An antibody Fv against a TfuA-like core domain

A single helical tyrosine of the target sat where the two antibody chains met, touched by both. The target was a TfuA-like core domain-containing protein from Methanomassiliicoccus. Nothing was measured at the bench; every structure and outcome here was computed.

Target sequence: MTTFVYVGPSMPHEDACKILNAEYLPPVKRGDLQNIPDDVDTVVIIDGVLLNDAAVGHREILSLLKSGINVIGGGSMGALRAAELGSFGMKGLGRIYEEYKSGRVDGDDEVVLAYDPFSLAPLSEPLINFRLNLYEAVNNDVISKNVADEIISALKKVYYPHRTDKKFTEIVSLFLNEPECGSFLTYWNYNFKDYKNLDAKIILESLKK

Starting Fv: VH: EVQLVQSGPELKKPGASVKVSCKASGYTFTSYIINWVRQAPGQGLEWMGWIVTLTGKPTYADDFKGRFVFSLDTSVSTAYLQISSLKAEDTAVYYCERASRRSNWGQGTLVTVSS VL: DIQVTQSPSSLSASVGDRVTITCITSTDVNYFLNWYQQKPGKVPKLLISGASDLKPGVPSRFSGSGSGTDFTLTISSLQPEDVATYYCLQPNSASLTFGQGTKVEIK

This is the structural model for those sequences.
């Protein structure tokens, strides 16, 4: 029996295959789940095409669940769908899934990013990665909650393909003066975590025999 | 690949000035802090200060306020350290370092101040 | 300025020994302490950030612990390639401060 894993900007396929032997596919899009081969018993959704008419719908996932396929989500679109469809049997794993499940975050704007359609490499940073790292900075007393909230609010106003490391640095410099700005950016530069990648690892590790 | 390539060694007399360059490549220069670190012969690491590459605003350690000036040319992704009124005790290797998860260091620039 | 006192200044140990290096800061720096390794003739390398976050590619025999003012770098089983000077750095203030270094040698 075979596992399909839909992943792209969250983890390169060459890294993913070192963790779990599976069939690796690009970010899931509308229609992809309609013709799953009979030998597939598990479908993992990490990355997906999110906006407008191209996003995979709830009906496609519900159809897989009804046919007895184990459907697991996390990291990106998969986290959002797992939180939405948990009562229908979709399983969720990872920190981003827990944020959606708890209601601390909502909507697809948290996980949307620009990526190269051929290499699948990210071209922007998803809002959830900024949010979770800012929460960590607040918990560690590196910046105040108020400043972190202002930075998040400013990032939300930025069109998602332009949510880059440079844009983040620009926004931080508007809310912090020296030496606090340099101190915070030093912390950030040393300690930033890619939660989409970490969650992908958690999911793939959970499926090892 | 992230690289920080520094200018070559300098031999100077007391009272002269020196300008060390640190050319960055392989990343968005204005997204990361550049630290300057000194290491006198046989001695430990001393942090001299940092520069916020987006704004060009430096912060100096107390012992490095005055004769030490950080600057940038973002058009060529380069950070500079200028030391004026050189003293014998300024003899050291000077490093630039990009603050990052991997902490990328330049190869170091030996400045020798000798009569 | 925050003062950082590192101990010991040097040590000599056998291959396989457990090695412990400590840093004491003059004020509470929460978890914001980095550990660097500088091998002879080489540039420094970051091993650990945030007191305990082991950086990619660093062997698992290295670990960090502590919070507040007392921090420890541990090498669980010293290897020949670990001959180096180790520095702690507090990076979370208006300034950064290195410890004076600990030179580690093999007996």
């Amino acid at each position: 029996m075979t596992t399909f894993v839909y992943v792209g900007p969250s983890m390169p396929h060459e890294d993913a295959c070192k963790i779990l032997n599976a069939e690796y596919l690009p970010p899931v899009k509308r229609g992809d789940l309609q013709n799953i081969p009979d030998d597939v018993d598990t479908v993992v959704i990490i990355d997906g095409v999110l906006l407008n008419d191209a996003a995979v719908g709830h009906r496609e996932i519900l159809s897989l669940l009804k046919s007895g396929i184990n459907v697991i989500g996390g990291g990106s679109m998969g986290a959002l769908r797992a939180a939405e469809l948990g009562s229908f049997g979709m399983k969720g794993l990872g920190r981003i899934y827990e944020e959606y499940k708890s209601g601390r975050v909502d909507g697809d704007d948290e996980v949307v990013l620009a990526y190269d359609p051929f290499s699948l490499a990210p071209l922007s940073e998803p809002l959830i990665n900024f949010r979770l790292n800012l929460y960590e900075a607040v918990n560690n007393d590196v910046i105040s909650k108020n400043v972190a909230d202002e930075i998040i609010s400013a990032l939300k106003k930025v069109y998602y393909p332009h949510r880059t490391d440079k844009k983040f640095t620009e926004i931080v410099s508007l809310f912090l003066n020296e030496p606090e700005c340099g101190s915070f950016l030093t912390y950030w530069n040393y300690n930033f975590k890619d939660y989409k990648n970490l969650d992908a690892k958690i999911i793939l590790e959970s499926l090892k025999k | 690949e992230v690289q920080l390539v520094q200018s070559g060694p300098e031999l100077k007399k007391p009272g002269a000035s020196v300008k060390v360059s640190c050319k960055a490549s392989g990343y968005t220069f204005t997204s990361y802090i550049i630290n300057w670190v000194r290491q006198a012969p046989g001695q430990g690491l001393e942090w001299m200060g940092w520069i916020v590459t987006l704004t060009g605003k430096p912060t100096y350690a107390d012992d490095f306020k005055g004769r030490f000036v950080f600057s940038l040319d973002t058009s060529v992704s380069t950070a500079y350290l200028q030391i004026s009124s050189l003293k014998a005790e300024d003899t050291a290797v000077y490093y630039c370092e990009r603050a990052s998860r991997r902490s990328n260091w330049g190869q170091g620039t030996l400045v020798t101040v000798s009569s | 300025d925050i003062q950082v006192t590192q101990s010991p200044s040097s040590l000599s140990a056998s291959v396989g020994d457990r090695v412990t290096i400590t840093c004491i800061t003059s004020t509470d720096v929460n978890y914001f302490l980095n550990w660097y390794q500088q091998k002879p003739g080489k540039v420094p390398k970051l091993l650990i950030s945030g007191a305990s976050d082991l950086k990619p590619g660093v062997p698992s025999r290295f670990s960090g612990s502590g919070s507040g003012t007392d921090f420890t770098l541990t090498i669980s089983s010293l290897q020949p390639e670990d001959v180096a000077t180790y520095y702690c750095l507090q990076p979370n203030s208006a300034s950064l401060t290195f410890g004076q270094g600990t030179k580690v040698e093999i007996k």

Numbering runs sequentially along each chain, and residues without a heavy-chain or light-chain label are the target's. That tyrosine, Y190, hydrogen-bonded to heavy-chain E97 and light-chain Y36 and lay against heavy-chain A99 and light-chain L46. Each mutant was built on, and compared with, the best design so far, the incumbent.

With heavy-chain T30→L, Y32→V and N35→R, predicted association was disfavored relative to the incumbent, and no reliable pose emerged. The old threonine had only grazed K166 and T169, but the tyrosine had rested on N189 and the asparagine lay beside Y190. Lost aromatic packing or crowding by arginine could have been responsible.

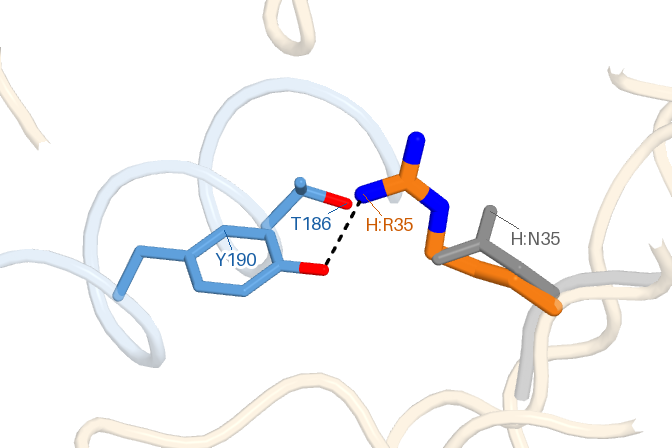
Heavy-chain N35→R near T186 and Y190, with the old side chain gray, the new one orange and target residues blue. These views use one predicted model apiece and draw its polar contacts as dashes; some don't hold up in repeat predictions, and the text doesn't count them.

Modelled engagement by the heavy-chain I33→R, light-chain F32→Y mutant waned sharply, leaving its placement uncertain. The isoleucine had packed on L185, its backbone bonding to N189, and the phenylalanine on N140, V142 and Y187. Both swaps put polar groups into largely nonpolar contacts, a plausible cost.

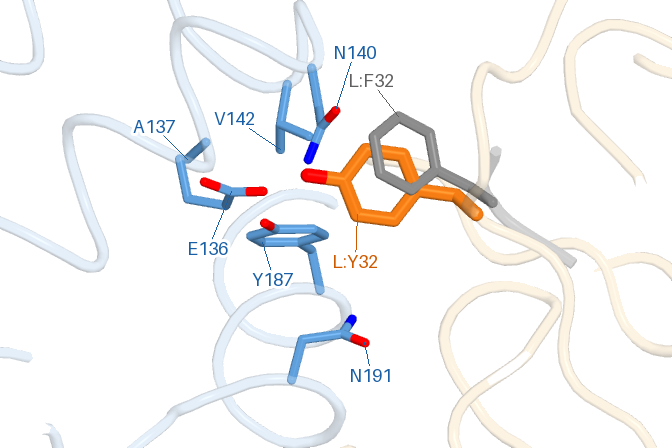
Light-chain F32→Y near N140, V142 and Y187, laid onto the earlier pose.

The sequence containing heavy-chain T30→R and light-chain N30→R and G50→L was predicted to bind about as tightly as the incumbent. Light-chain R30 traded a hydrogen bond to the N140 backbone for a salt bridge with D141, and the leucine packed on Y187 and N191. However, heavy-chain R30 sat near the like-charged K166, and light-chain S93 lost its backbone bond to S183. Gains and losses may have cancelled, and the incumbent stayed.

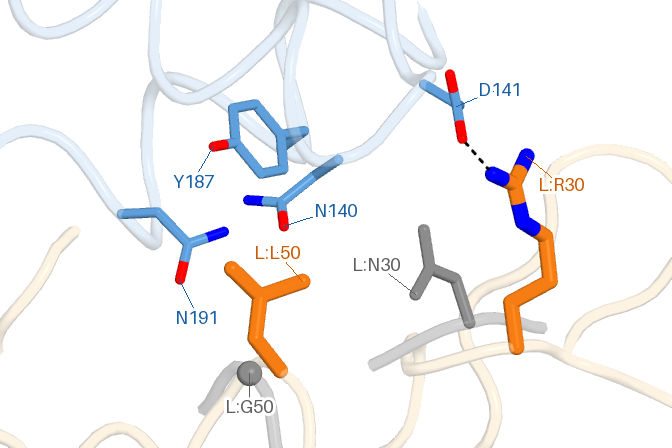
Light-chain N30→R and G50→L with N140, D141, Y187 and N191.

For heavy-chain A99→G, the computed interface was likely worse, with no dependable pose. The swap removed the methyl group that had touched Y190 and would also have loosened the CDR-H3 backbone. Either effect could explain why so small a change mattered.

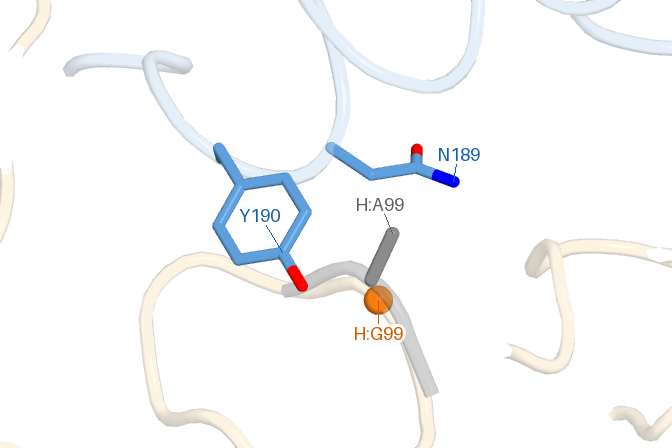
Heavy-chain A99→G beside N189 and Y190.

The prediction for heavy-chain V52→R with light-chain N92→Y and A94→S was likely better binding. The valine had barely reached E178, G182 and L185, whereas arginine was long enough to form a salt bridge with E178 and a hydrogen bond to S173. The serine newly packed on P179, while the tyrosine made no lasting contact. Backbone bonds from heavy-chain I33 to N189 and light-chain S93 to S183 disappeared. The charge pair was the most appealing explanation, though untested alone. All three swaps were carried forward.

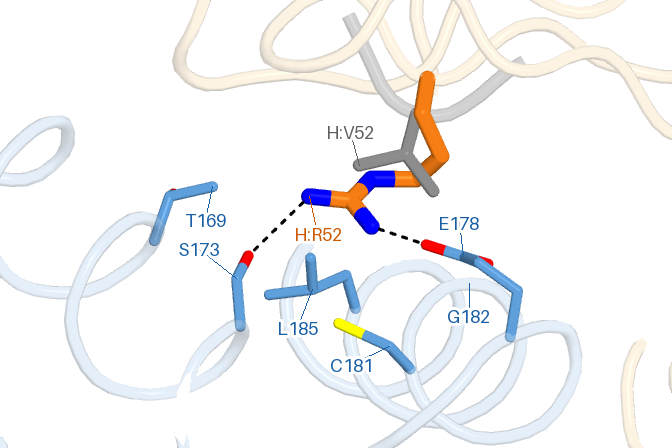
Heavy-chain V52→R with S173, E178, G182 and L185.

Introduced alone, heavy-chain S31→Y severely compromised predicted affinity, and no convincing complex formed. The serine had nestled against D165 and hydrogen-bonded to the K166 backbone. A tyrosine ring was probably too large for so close an approach.

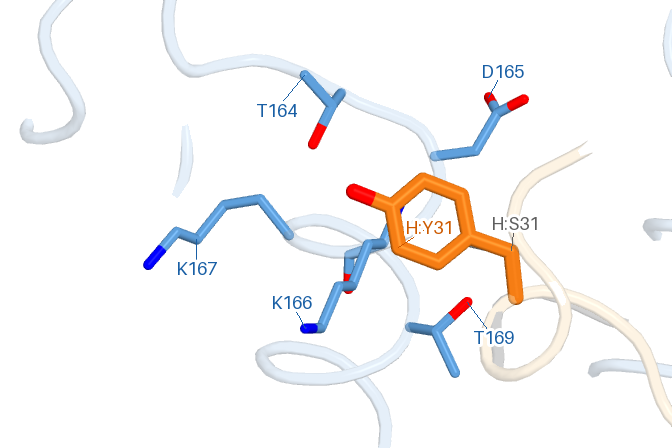
Heavy-chain S31→Y near D165, K166 and T169, laid onto the earlier pose.

With heavy-chain L54→Y and S103→R, modelled association was strongly disfavored, and the pose was unresolved. The leucine had lain across T169 and E170, and the serine had just brushed Y190. Both replacements were bulkier, so either might have held the surfaces apart.

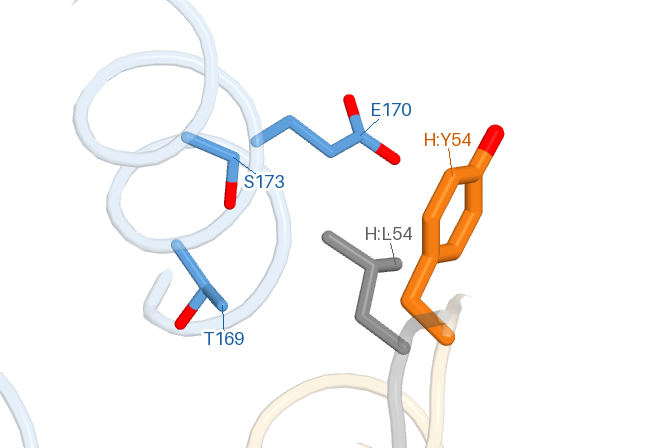
Heavy-chain L54→Y near T169, E170 and S173, laid onto the earlier pose.

Predicted engagement by the mutant carrying heavy-chain T30→I and light-chain Y31→F and S49→Y fell steeply, without a trustworthy pose. The first two positions had been marginal contacts, but the framework serine had hydrogen-bonded to N191 and the Y190 backbone. A large ring there seemed the likeliest problem.

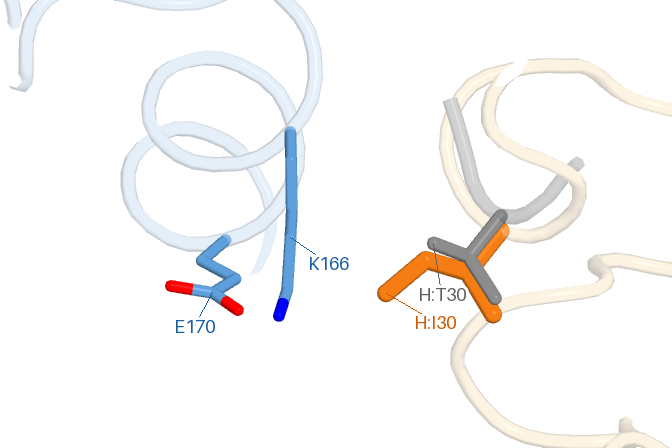
Heavy-chain T30→I near K166 and E170.

The sequence containing only light-chain Y31→F was expected to bind with roughly unchanged tightness. Either ring merely skimmed N140, although light-chain Y36 regained a hydrogen bond to Y190. The incumbent stayed, and the result pointed to the other two swaps as the source of the preceding loss.

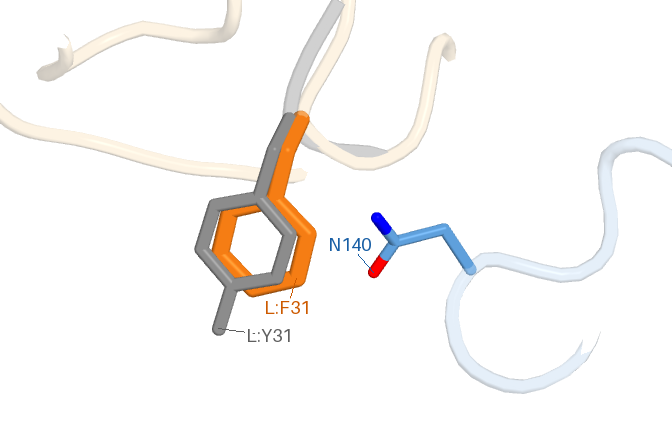
Light-chain Y31→F beside N140.

For light-chain F32→Q and P91→K, the modelled interface was likely worse. Glutamine scarcely touched N140, V142 and Y187, where the ring had packed, while lysine still lay against Y190. Hydrogen bonds appeared from heavy-chain I33 to N189 and light-chain N30 to D141, but heavy-chain T28 left K166 and heavy-chain Y32 lost its bond to D165. Lost aromatic packing or a charge beside Y190 may have outweighed the gains.

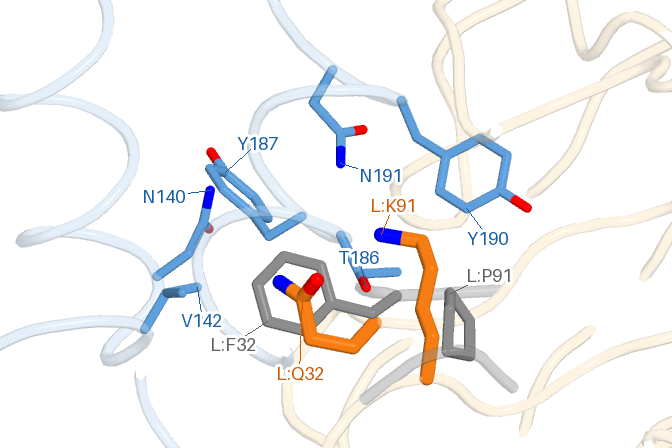
Light-chain F32→Q and P91→K with N140, V142, Y187 and Y190.

The forecast for heavy-chain S100→T was likely better binding. Like serine, threonine only grazed N189 and Y190, so direct contact did not explain it. Elsewhere, heavy-chain S31 gained packing on K166, heavy-chain Y32 on D165 and light-chain S49 on Y190, while heavy-chain I33 slipped off L185. The branched side chain may have steadied CDR-H3 and reseated the Fv. This mutant became the incumbent.

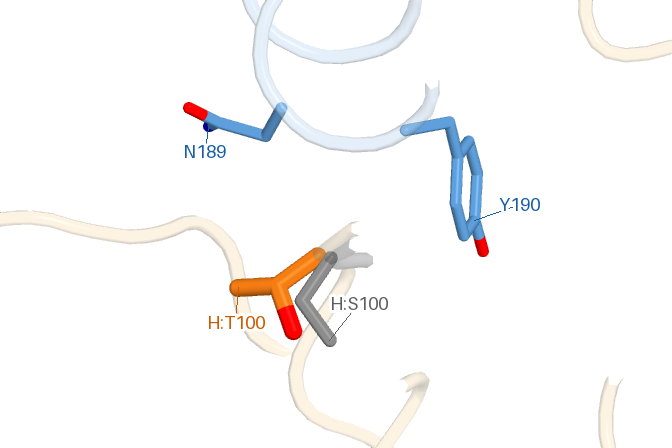
Heavy-chain S100→T beside N189 and Y190.

Introduced together, heavy-chain R102→Y and light-chain P91→I greatly improved predicted affinity. Isoleucine kept proline's contact with Y190 and added T186, and heavy-chain R101 now packed on Y190 too. Neither arginine nor tyrosine at heavy-chain 102 held a steady contact. A fuller nonpolar enclosure of Y190 could account for the gain, but an indirect contribution from the new tyrosine remained possible. Both swaps were kept.

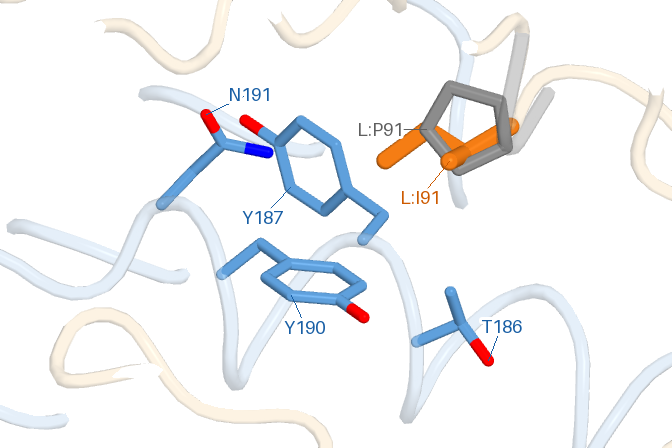
Light-chain P91→I with T186, Y187 and Y190.

With heavy-chain E97→Q and R101→E, computed association was heavily disfavored, and no firm pose was found. The original glutamate had hydrogen-bonded to Y190, and an amide is a weaker acceptor. The arginine had packed on Y190 and F192 while pairing backbones with N189. Glutamate could in principle keep that backbone bond, but had less reach and the opposite charge.

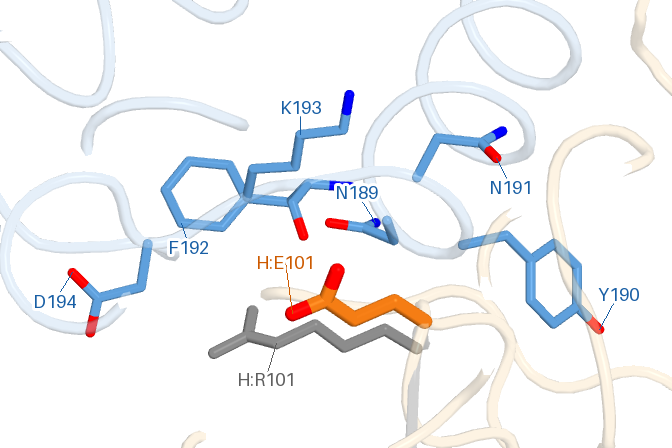
Heavy-chain R101→E near N189, Y190 and F192, laid onto the earlier pose.

Modelled engagement by the heavy-chain R52→E, R101→S mutant dropped markedly, with its position left in doubt. The first swap set an acid where arginine had paired with E178 and bonded to S173, inviting repulsion. The second removed the long side chain that had covered Y190 and F192.

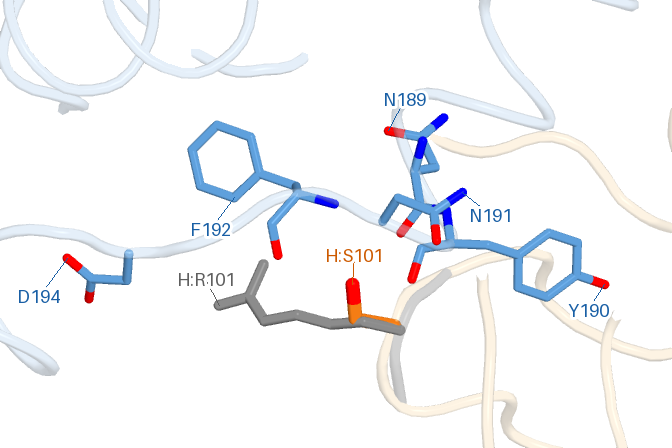
Heavy-chain R101→S near N189, Y190 and F192, laid onto the earlier pose.

The sequence containing heavy-chain Y32→A and A99→L and light-chain S49→T was predicted to bind far more loosely, in no well-defined orientation. Alanine could not replace the tyrosine's bond to D165 or its packing on D165 and N189. The other swaps enlarged small residues that touched Y190, possibly overfilling that space.

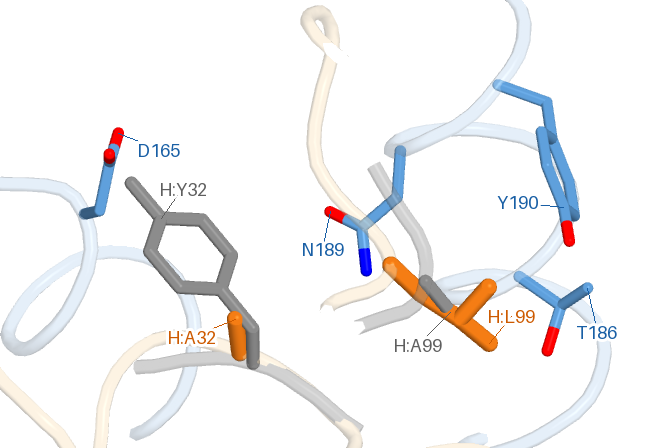
Heavy-chain A99→L and Y32→A with D165, N189 and Y190.

For heavy-chain L54→D and R101→T with light-chain N34→R, the predicted interface was likely far worse and could not be placed reliably. Aspartate replaced the leucine on T169 and E170, bringing acid near acid. Threonine shortened the side chain that had lain on Y190 and F192, and arginine added bulk and charge where asparagine had grazed Y190. Any of these could have hurt.

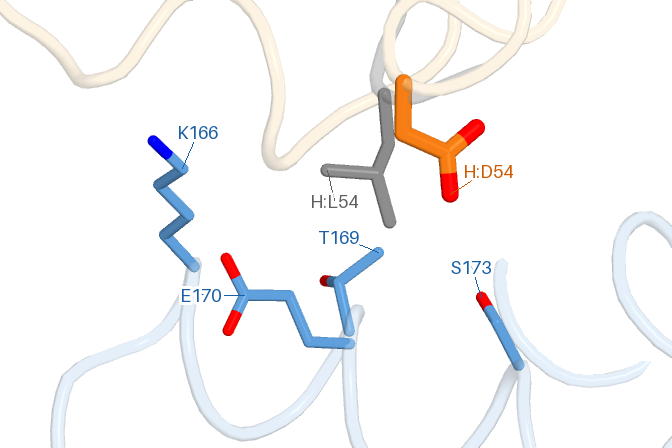
Heavy-chain L54→D near T169 and E170, laid onto the earlier pose.

The best design overall carried heavy-chain V52→R, S100→T and R102→Y and light-chain P91→I, N92→Y and A94→S. It was predicted to bind far better than the start, with a confidently modelled interface.

Its sequence: VH: EVQLVQSGPELKKPGASVKVSCKASGYTFTSYIINWVRQAPGQGLEWMGWIRTLTGKPTYADDFKGRFVFSLDTSVSTAYLQISSLKAEDTAVYYCERATRYSNWGQGTLVTVSS VL: DIQVTQSPSSLSASVGDRVTITCITSTDVNYFLNWYQQKPGKVPKLLISGASDLKPGVPSRFSGSGSGTDFTLTISSLQPEDVATYYCLQIYSSSLTFGQGTKVEIK

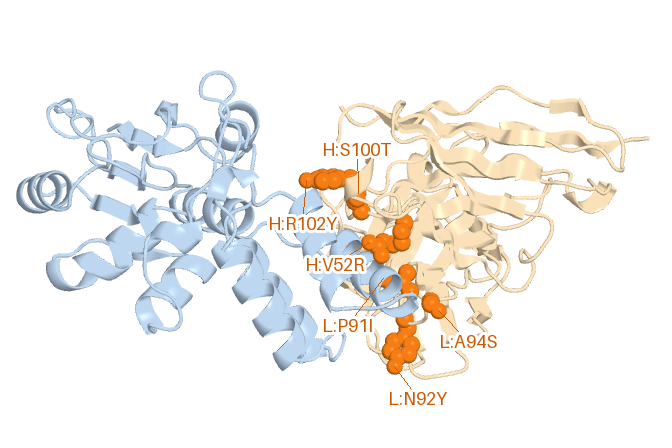
The final complex, target pale blue and binder pale orange, with side chains that differ from the start as orange spheres.

The predictions favored a close enclosure of Y190, with nonpolar packing from heavy-chain A99 and light-chain L46 and I91, cover from heavy-chain R101, and hydrogen bonds from heavy-chain N35 and E97 and light-chain S49 and K55. Around that core, they favored arginine at heavy-chain 52 facing E178, small serine at heavy-chain 31 and tyrosine at heavy-chain 32 near D165, and threonine at heavy-chain 100. The preferred designs also kept hydrophobic heavy-chain I33 and L54 and light-chain F32 on L185, T169 and Y187, respectively.

The clearest things to avoid were a bulky ring at heavy-chain 31 and glycine at heavy-chain 99, each tested alone. More tentatively, because those swaps came in groups, the predictions disfavored acids facing E170 or E178, shortening heavy-chain R101, and enlarging light-chain S49 or heavy-chain A99 beside Y190.